User: The target is an HTH arsR-type domain-containing protein from Actinomycetes.

Target sequence: MSDGALWSALADPHRRAIVALLLERPRPVGEIVEACGLSQPSTSKHLKVLREAGLVRVRQDAQRRVYALDPAPIAELDAWLAPYRKLWNRSLDALGRRLDETAPDDPEED

Starting antibody Fv, numbered sequentially along each chain: VH: QVQLVQSGAEVKKPGASVKVSCKASGYTFTSSYMHWVRQAPGQGLEWMGEISPYDGYTNYNEKFKSRVTMTRDTSTSTVYMELSSLRSEDTAVYYCARPLKFSALDLWGQGTTVTVSS VL: DIQMTQSPSSLSASVGDRVTITCRASQGIDRDLAWYQQKPGKAPKLLIYSASYLHTGVPSRFSGSGSGTDFTFTISSLQPEDIATYYCQQYFTIPSTFGQGTKLEIK

A model of the two together, with the target as the first chain:
């Protein structure tokens, strides 16, 4: 993450909800407006912020505008998180070794 | 296993039609568009069009628009591409491919060879 | 329609060489460009999307750069398994279009 545009775009809970809708599938703008429960102008403003941050793409499909997530910023976010996941996994590995050294043969059942 | 599996090779005469199938598995069929790309022998790649499996909405390359029809069957997770009024220059390998959203094509079928000969 | 022009059309290089292929769009396409590798008898394989992002599982010797109209694909140290034809693709507008391809051979 080399600029704050991505983080600023994701700071708003409505924009995070829009991202979640688009994670499932691409959607025409009418579906996004309906699902978010916001006015059309408010939804359009959020989509503009997301688009300018590179998080979503829009494409004119003949008679409709369709939005989808852009995979590149998501890959950047995933890469940003990777060292933290690595640290967490090392802690879990260390715990696993301790449990293996002292663990009972079978887990307790009711 | 995420994959696209296409129907087998076809040999057709000029003027006939061909319908190629593409079955998706290992992911939510309606979550992504499906694209069709063809490649004539010794030639490059040519985008033919796309279909939304969710609602059946299609966008065709104008070059093919009068002869191509793309459909889908959500109950079998299958997309179809039908090309009519075949000509010898339609001899090609036809691929279905899934985009990474509206981005690059990250998953490709194995290809279906269609041969049009008189 | 946006035309994609690749250069060169064919290329011979030795194992270990740095290989560069360029792709030019007839109009600005921002960063909406992908690079594919295709081996004979096989479907294309995605290497790079959004001009510079490596697809999952692609070796780090592959890279891409550029925006707007001029794009570059690089193999930092050519390996024998990299013999293939390489294609660029714009997905900025419909119809999506591909470059004519670059056939890469080992000397």
């Amino acid at each position: 993450m080399s600029d704050g545009a991505l983080w600023s775009a994701l700071a708003d809970p409505h924009r995070r909800a829009i991202v979640a809708l688009l994670l499932e599938r691409p959607r025409p703008v009418g579906e996004i407006v309906e699902a978010c429960g916001l006015s059309q102008p408010s939804t359009s403003k959020h989509l503009k912020v997301l688009r300018e941050a590179g998080l979503v793409r829009v494409r004119q499909d003949a008679q409709r505008r369709v939005y989808a997530l852009d995979p590149a910023p998501i890959a950047e976010l995933d890469a940003w998180l990777a060292p933290y996941r690595k640290l967490w996994n090392r802690s879990l590995d260390a715990l696993g070794r301790r449990l293996d050294e002292t663990a009972p043969d079978d887990p307790e059942e009711d | 296993q995420v994959q696209l599996v296409q129907s087998g090779a076809e040999v057709k005469k000029p003027g006939a039609s061909v319908k190629v199938s593409c079955k998706a598995s290992g992911y939510t069929f309606t979550s992504s568009y499906m694209h069709w790309v063809r490649q004539a022998p010794g030639q490059g790649l040519e985008w033919m069009g796309e279909i939304s499996p969710y609602d059946g909405y299609t966008n065709y390359n104008e070059k093919f628009k009068s002869r191509v029809t793309m459909t889908r069957d959500t109950s079998t997770s299958t997309v179809y591409m039908e090309l009519s009024s075949l000509r010898s220059e339609d001899t090609a390998v036809y691929y279905c491919a899934r985009p990474l959203k509206f981005s690059a094509l990250d998953l490709w079928g194995q290809g279906t060879t269609v041969t049009v000969s008189s | 329609d946006i035309q994609m022009t690749q250069s060169p059309s064919s290329l011979s290089a030795s194992v270990g060489d740095r290989v560069t292929i360029t792709c030019r769009a007839s109009q600005g396409i921002d960063r909406d460009l992908a690079w594919y590798q295709q081996k004979p008898g096989k479907a294309p394989k995605l290497l790079i999307y959004s001009a510079s992002y490596l697809h999952t599982g692609v070796p780090s010797r592959f890279s891409g750069s550029g925006s707007g109209t001029d794009f570059t694909f690089t193999i930092s140290s050519l390996q024998p398994e990299d013999i293939a034809t390489y294609y660029c693709q714009q997905y900025f507008t419909i119809p999506s279009t591909f470059g004519q391809g670059t056939k890469l051979e080992i000397k």

All structures and binding outcomes here are computed, not measured.

In the first trial, what does heavy-chain Y57R do to binding?

Expert: Predicted binding becomes much weaker. In the parent, this CDR-H2 tyrosine hydrogen-bonds to the backbone of target Asp61 and packs against Asp61 and Arg64. The variant has no reliable pose, so losing that fit is only a plausible cause.

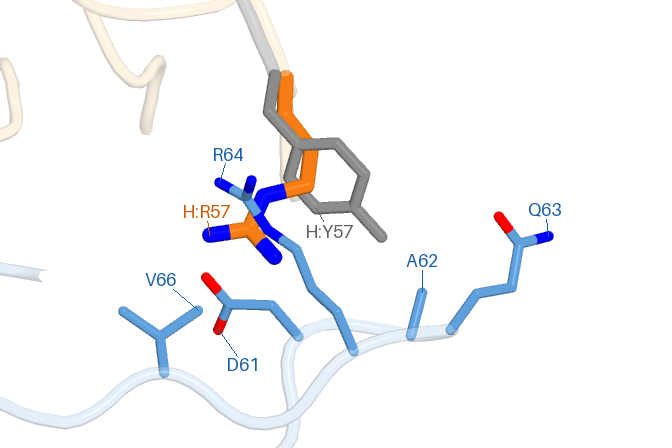
Heavy-chain Y57R overlaid on the parent's pose near target Asp61 and Arg64, with the old side chain gray, the new orange and target residues blue. The close-ups each come from a single predicted structure, whose polar contacts are dashed; the text goes by what most predictions agree on, which may be fewer bonds.

User: Can I order heavy-chain F102Y with light-chain Y53N/F92E without losing binding?

Expert: No, predicted binding drops sharply. The parent's CDR-H3 Phe102 lies against target Pro26, Arg59 and Val66 through Ala68, while light-chain Tyr53 hydrogen-bonds to target Glu76 and light-chain Phe92 grazes target Arg57. The variant cannot be placed confidently, and no single edit can be blamed.

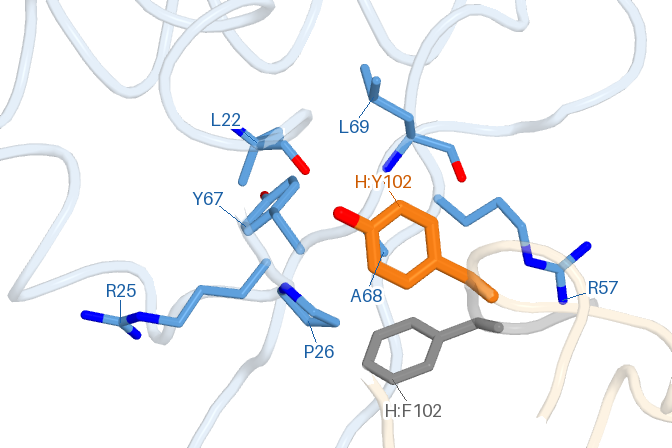
Heavy-chain F102Y overlaid on the parent's pose near target Pro26, Tyr67 and Ala68.

User: Determine whether binding rises after heavy-chain E50Q with light-chain S50Q.

Expert: No, it falls steeply in the prediction, leaving the pose uncertain. Heavy-chain Glu50 forms a salt bridge with target Arg59, which neutral glutamine cannot do. That may matter, though light-chain Ser50, which only brushes target Asp70 and Ala72, also grows larger.

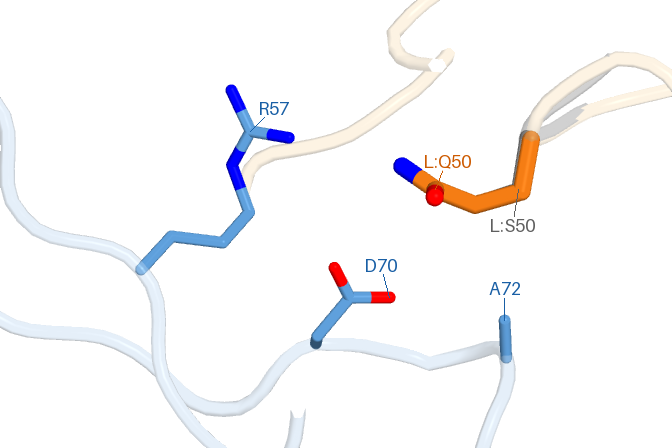
Light-chain S50Q overlaid on the parent's pose near target Asp70 and Ala72.

User: Does heavy-chain L100Y with light-chain D32Y/Y49W improve recognition?

Expert: No, predicted recognition worsens greatly. The parent's Leu100 and Tyr49 rest on target Pro71, and its Asp32 pairs with target Arg57. Enlarging all three may crowd the interface, but there is no dependable pose to confirm it.

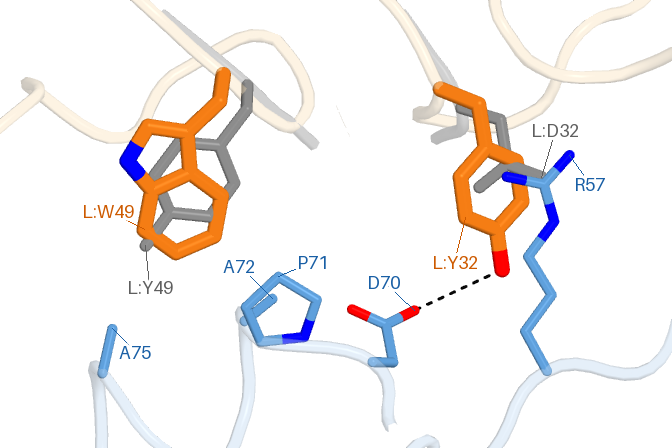
Light-chain Y49W/D32Y with target Arg57, Pro71 and Ala72.

User: Predict the consequence of heavy-chain Y57F for target engagement.

Expert: Probably weaker engagement, with no settled pose. Phenylalanine keeps the ring but lacks the hydroxyl, suggesting that the hydrogen bond to target Asp61's backbone helps this parent.

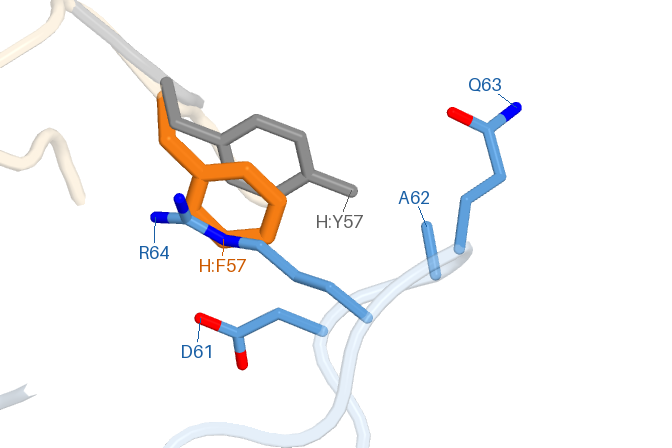
Heavy-chain Y57F overlaid on the parent's pose near target Asp61 and Arg64.

User: Does heavy-chain S52Y disrupt association?

Expert: No, association is predicted to be strongly promoted. This CDR-H2 serine makes no steady contact, whereas tyrosine reaches target Pro26, packing on it and hydrogen-bonding to its backbone. That grip on the loop apparently outweighs losing heavy-chain Tyr33's hydrogen bond to target Arg64 and light-chain Tyr49's contact with target Ala72. This becomes the parent.

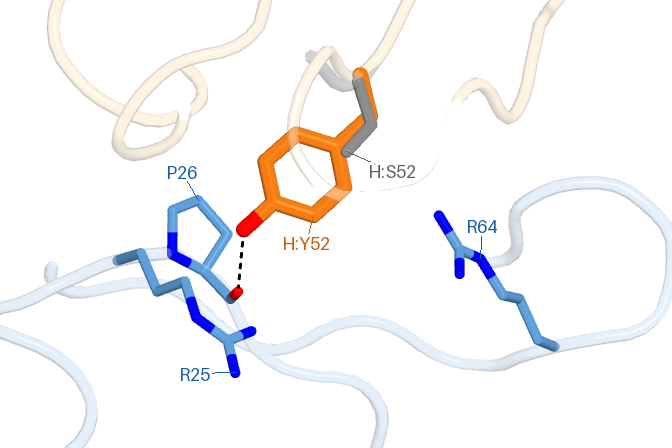
Heavy-chain S52Y with target Arg25, Pro26 and Arg64.

User: What consequence does heavy-chain S31G with light-chain D32W have?

Expert: Modelled binding becomes far weaker. The parent's Ser31 only skims target Glu24 through Pro26, and glycine might loosen CDR-H1. Tryptophan gives up the salt bridge to target Arg57. Without a trustworthy pose, their effects cannot be separated.

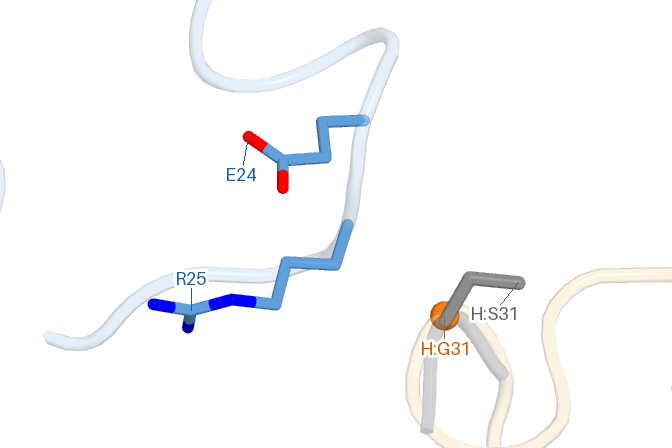
Heavy-chain S31G beside target Glu24 and Arg25.

User: Can I order heavy-chain F102L with light-chain Y49F without losing binding?

Expert: Yes, predicted binding holds about steady. Leucine still packs on target Arg59, Val66 and Ala68. It stops packing on Pro26, Arg57 and Tyr67, but its backbone hydrogen-bonds to target Arg57, as light-chain Tyr91's now does. Light-chain Phe49 keeps the contact with target Pro71. These trades seem to balance, and the parent stays.

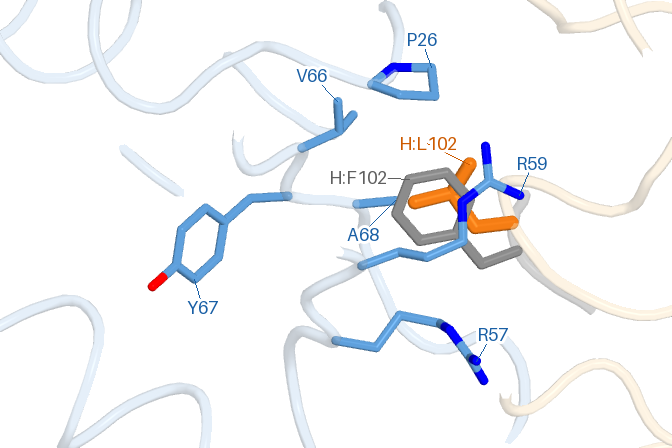
Heavy-chain F102L with target Arg57, Arg59, Val66 and Ala68.

User: Determine whether binding rises after heavy-chain Y57R on this parent.

Expert: No, predicted binding again falls sharply, with no clear pose. The tyrosine being replaced still hydrogen-bonds to target Asp61's backbone, and heavy-chain Tyr52 does not appear to compensate for its removal.

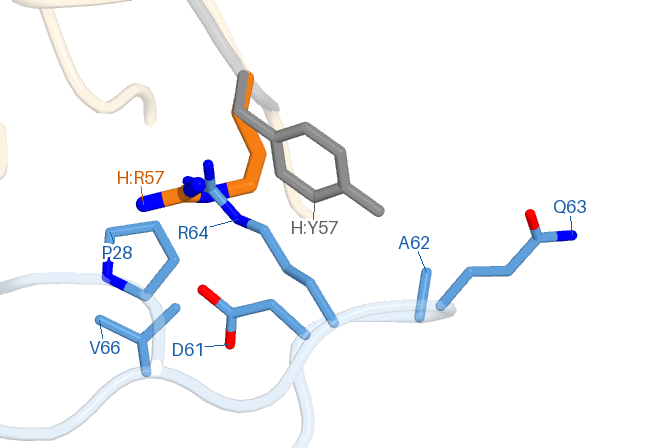
Heavy-chain Y57R overlaid on the parent's pose near target Asp61, Arg64 and Val66.

User: Does heavy-chain L100I improve recognition?

Expert: No, it worsens in the model. Both CDR-H3 side chains pack on target Pro71, so the contacts don't explain the loss. Isoleucine branches nearer the backbone and may fit less comfortably.

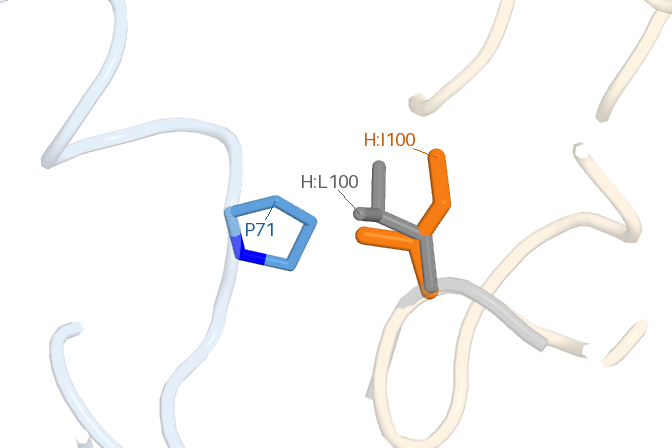
Heavy-chain L100I with target Pro71.

User: Predict the consequence of heavy-chain S31G/Y57R with light-chain I94T.

Expert: Probably much weaker engagement, with the pose unresolved. Both heavy-chain edits have appeared in earlier losses, and threonine offers less hydrophobic surface where CDR-L3 Ile94 leans on target Arg59. Its own share is unknown.

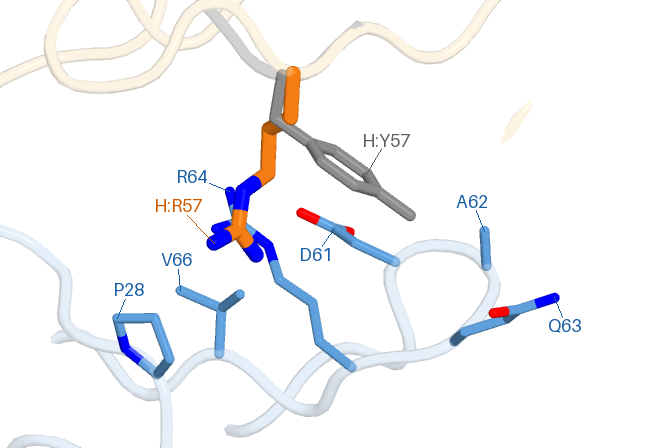
Heavy-chain Y57R overlaid on the parent's pose near target Asp61 and Arg64.

User: Does heavy-chain K101Q with light-chain Y53K disrupt association?

Expert: No, predicted association improves. Heavy-chain Gln101 packs on target Pro26 and Ala68, where lysine touched Leu69. In CDR-L2, Lys53 keeps contact with target Ala72, loses Ala75, and replaces a hydrogen bond to Glu76 with a salt bridge. Heavy-chain Phe102 also gains a backbone hydrogen bond to target Arg57 and packing on Val58. The charge pairing plausibly helps, but neither edit is isolated. Both enter the parent.

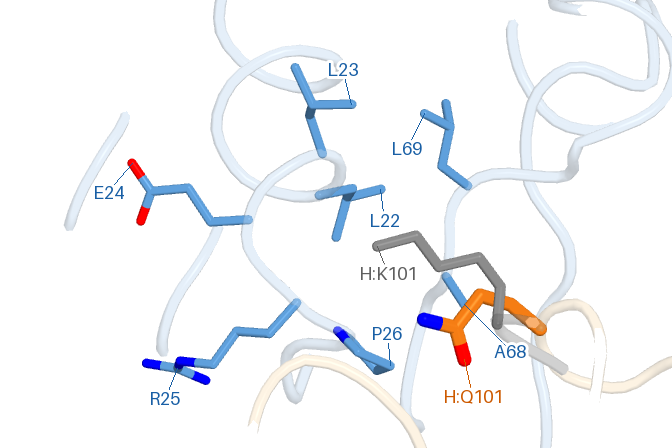
Heavy-chain K101Q with target Pro26, Ala68 and Leu69.

User: What consequence does heavy-chain Y57R/Q101G with light-chain D32W have?

Expert: Predicted binding becomes stronger, and all three are carried forward. Light-chain Trp32 trades the salt bridge for packing on target Arg57 and Asp70. Heavy-chain Gly101 hardly touches the target, and heavy-chain Glu50 no longer sits near the like charge of target Asp61. Heavy-chain Arg57 packs on target Arg64 despite their shared charge.

Y57R and D32W both featured in earlier losses, so context seems to matter. This parent's Tyr57 already lacks its hydrogen bond to Asp61, perhaps making it cheaper to replace, and glycine may let CDR-H3 adjust.

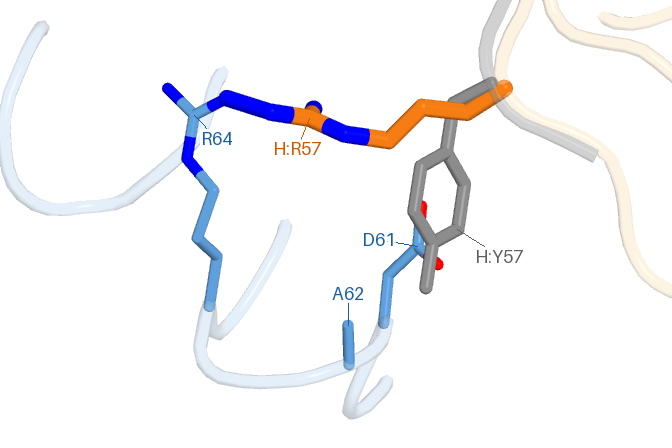
Heavy-chain Y57R with target Asp61 and Arg64.

User: Can I order heavy-chain R57S/F102W with light-chain W32D without losing binding?

Expert: No, binding is expected to drop. Heavy-chain Ser57 hydrogen-bonds to target Arg64, light-chain Asp32 restores its salt bridge, and heavy-chain Tyr33 and Asn59 hydrogen-bond to target Asp61. However, heavy-chain Trp102 swaps the backbone hydrogen bond with target Arg57 for a bond to Val66's backbone and loses Tyr67. Light-chain Trp32's packing is gone, and heavy-chain Glu50 again approaches Asp61. The added polar contacts apparently fail to cover these costs.

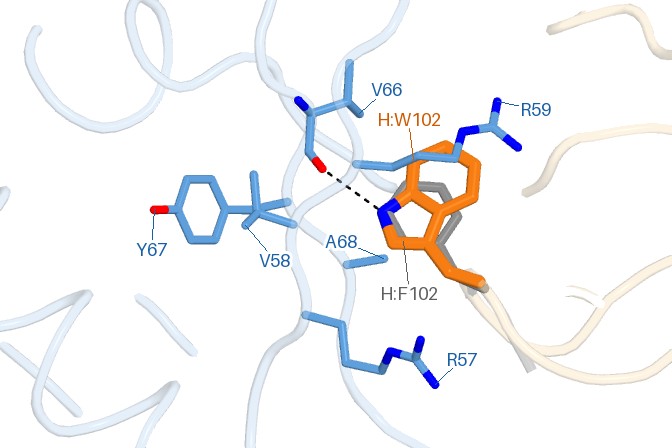
Heavy-chain F102W with target Arg57, Arg59, Val66 and Tyr67.

User: Determine whether binding rises after heavy-chain Y52Q/R57Y/S103L.

Expert: No, it falls greatly in the prediction. The binder's Gln52 loses the hydrogen bond and packing at target Pro26, a likely cause given the earlier effect of S52Y alone. Its Tyr57 packs on target Asp61 and Arg64, and its Leu103 reaches Asp70 as well as Pro71. But light-chain Trp32 loses Asp70 and heavy-chain Glu50 nears Asp61, so the blame may be shared.

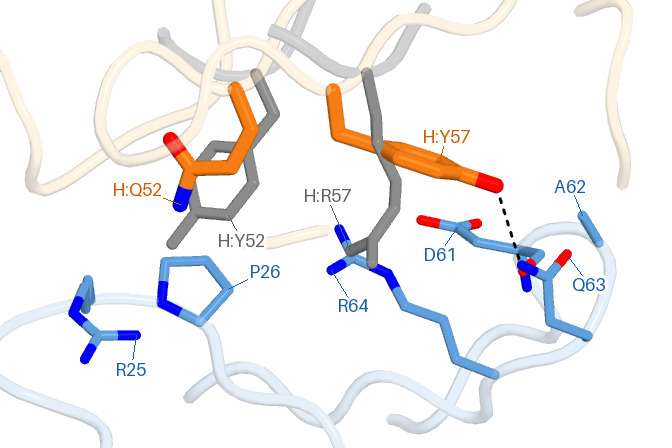
Heavy-chain R57Y/Y52Q with target Pro26, Asp61 and Arg64.

User: Which design is best overall, and what does this target want?

Expert: The best carries heavy-chain S52Y/Y57R/K101G and light-chain D32W/Y53K. It has a confidently modelled interface and is predicted to bind far better than the start.

Its sequence: VH: QVQLVQSGAEVKKPGASVKVSCKASGYTFTSSYMHWVRQAPGQGLEWMGEIYPYDGRTNYNEKFKSRVTMTRDTSTSTVYMELSSLRSEDTAVYYCARPLGFSALDLWGQGTTVTVSS VL: DIQMTQSPSSLSASVGDRVTITCRASQGIDRWLAWYQQKPGKAPKLLIYSASKLHTGVPSRFSGSGSGTDFTFTISSLQPEDIATYYCQQYFTIPSTFGQGTKLEIK

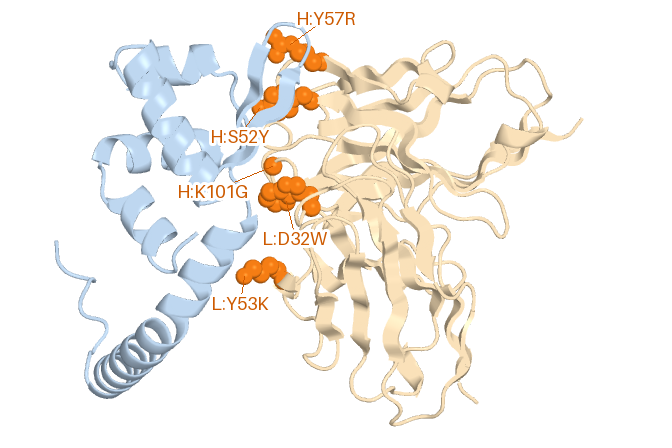
The final complex, with the target pale blue, the binder pale orange and side chains differing from the start as orange spheres.

The predictions most clearly favor tyrosine at heavy-chain 52, offering a ring and a hydrogen bond to target Pro26, alongside heavy-chain Tyr33 and Tyr54 on the same loop. They favor a hydrophobic side chain at heavy-chain 102 against the target's strands, either phenylalanine or possibly leucine, and leucine over isoleucine at heavy-chain 100 against Pro71.

With less certainty, they favor an acid at heavy-chain 50 for target Arg59 and lysine at light-chain 53 for target Glu76. Heavy-chain Arg57 and light-chain Trp32 are favored only together with heavy-chain Gly101 in the later parent.

The predictions argue against replacing heavy-chain Tyr57 alone while it bonds to target Asp61, enlarging several residues around Pro71 and target Arg57 at once, or giving up close packing merely to add polar contacts.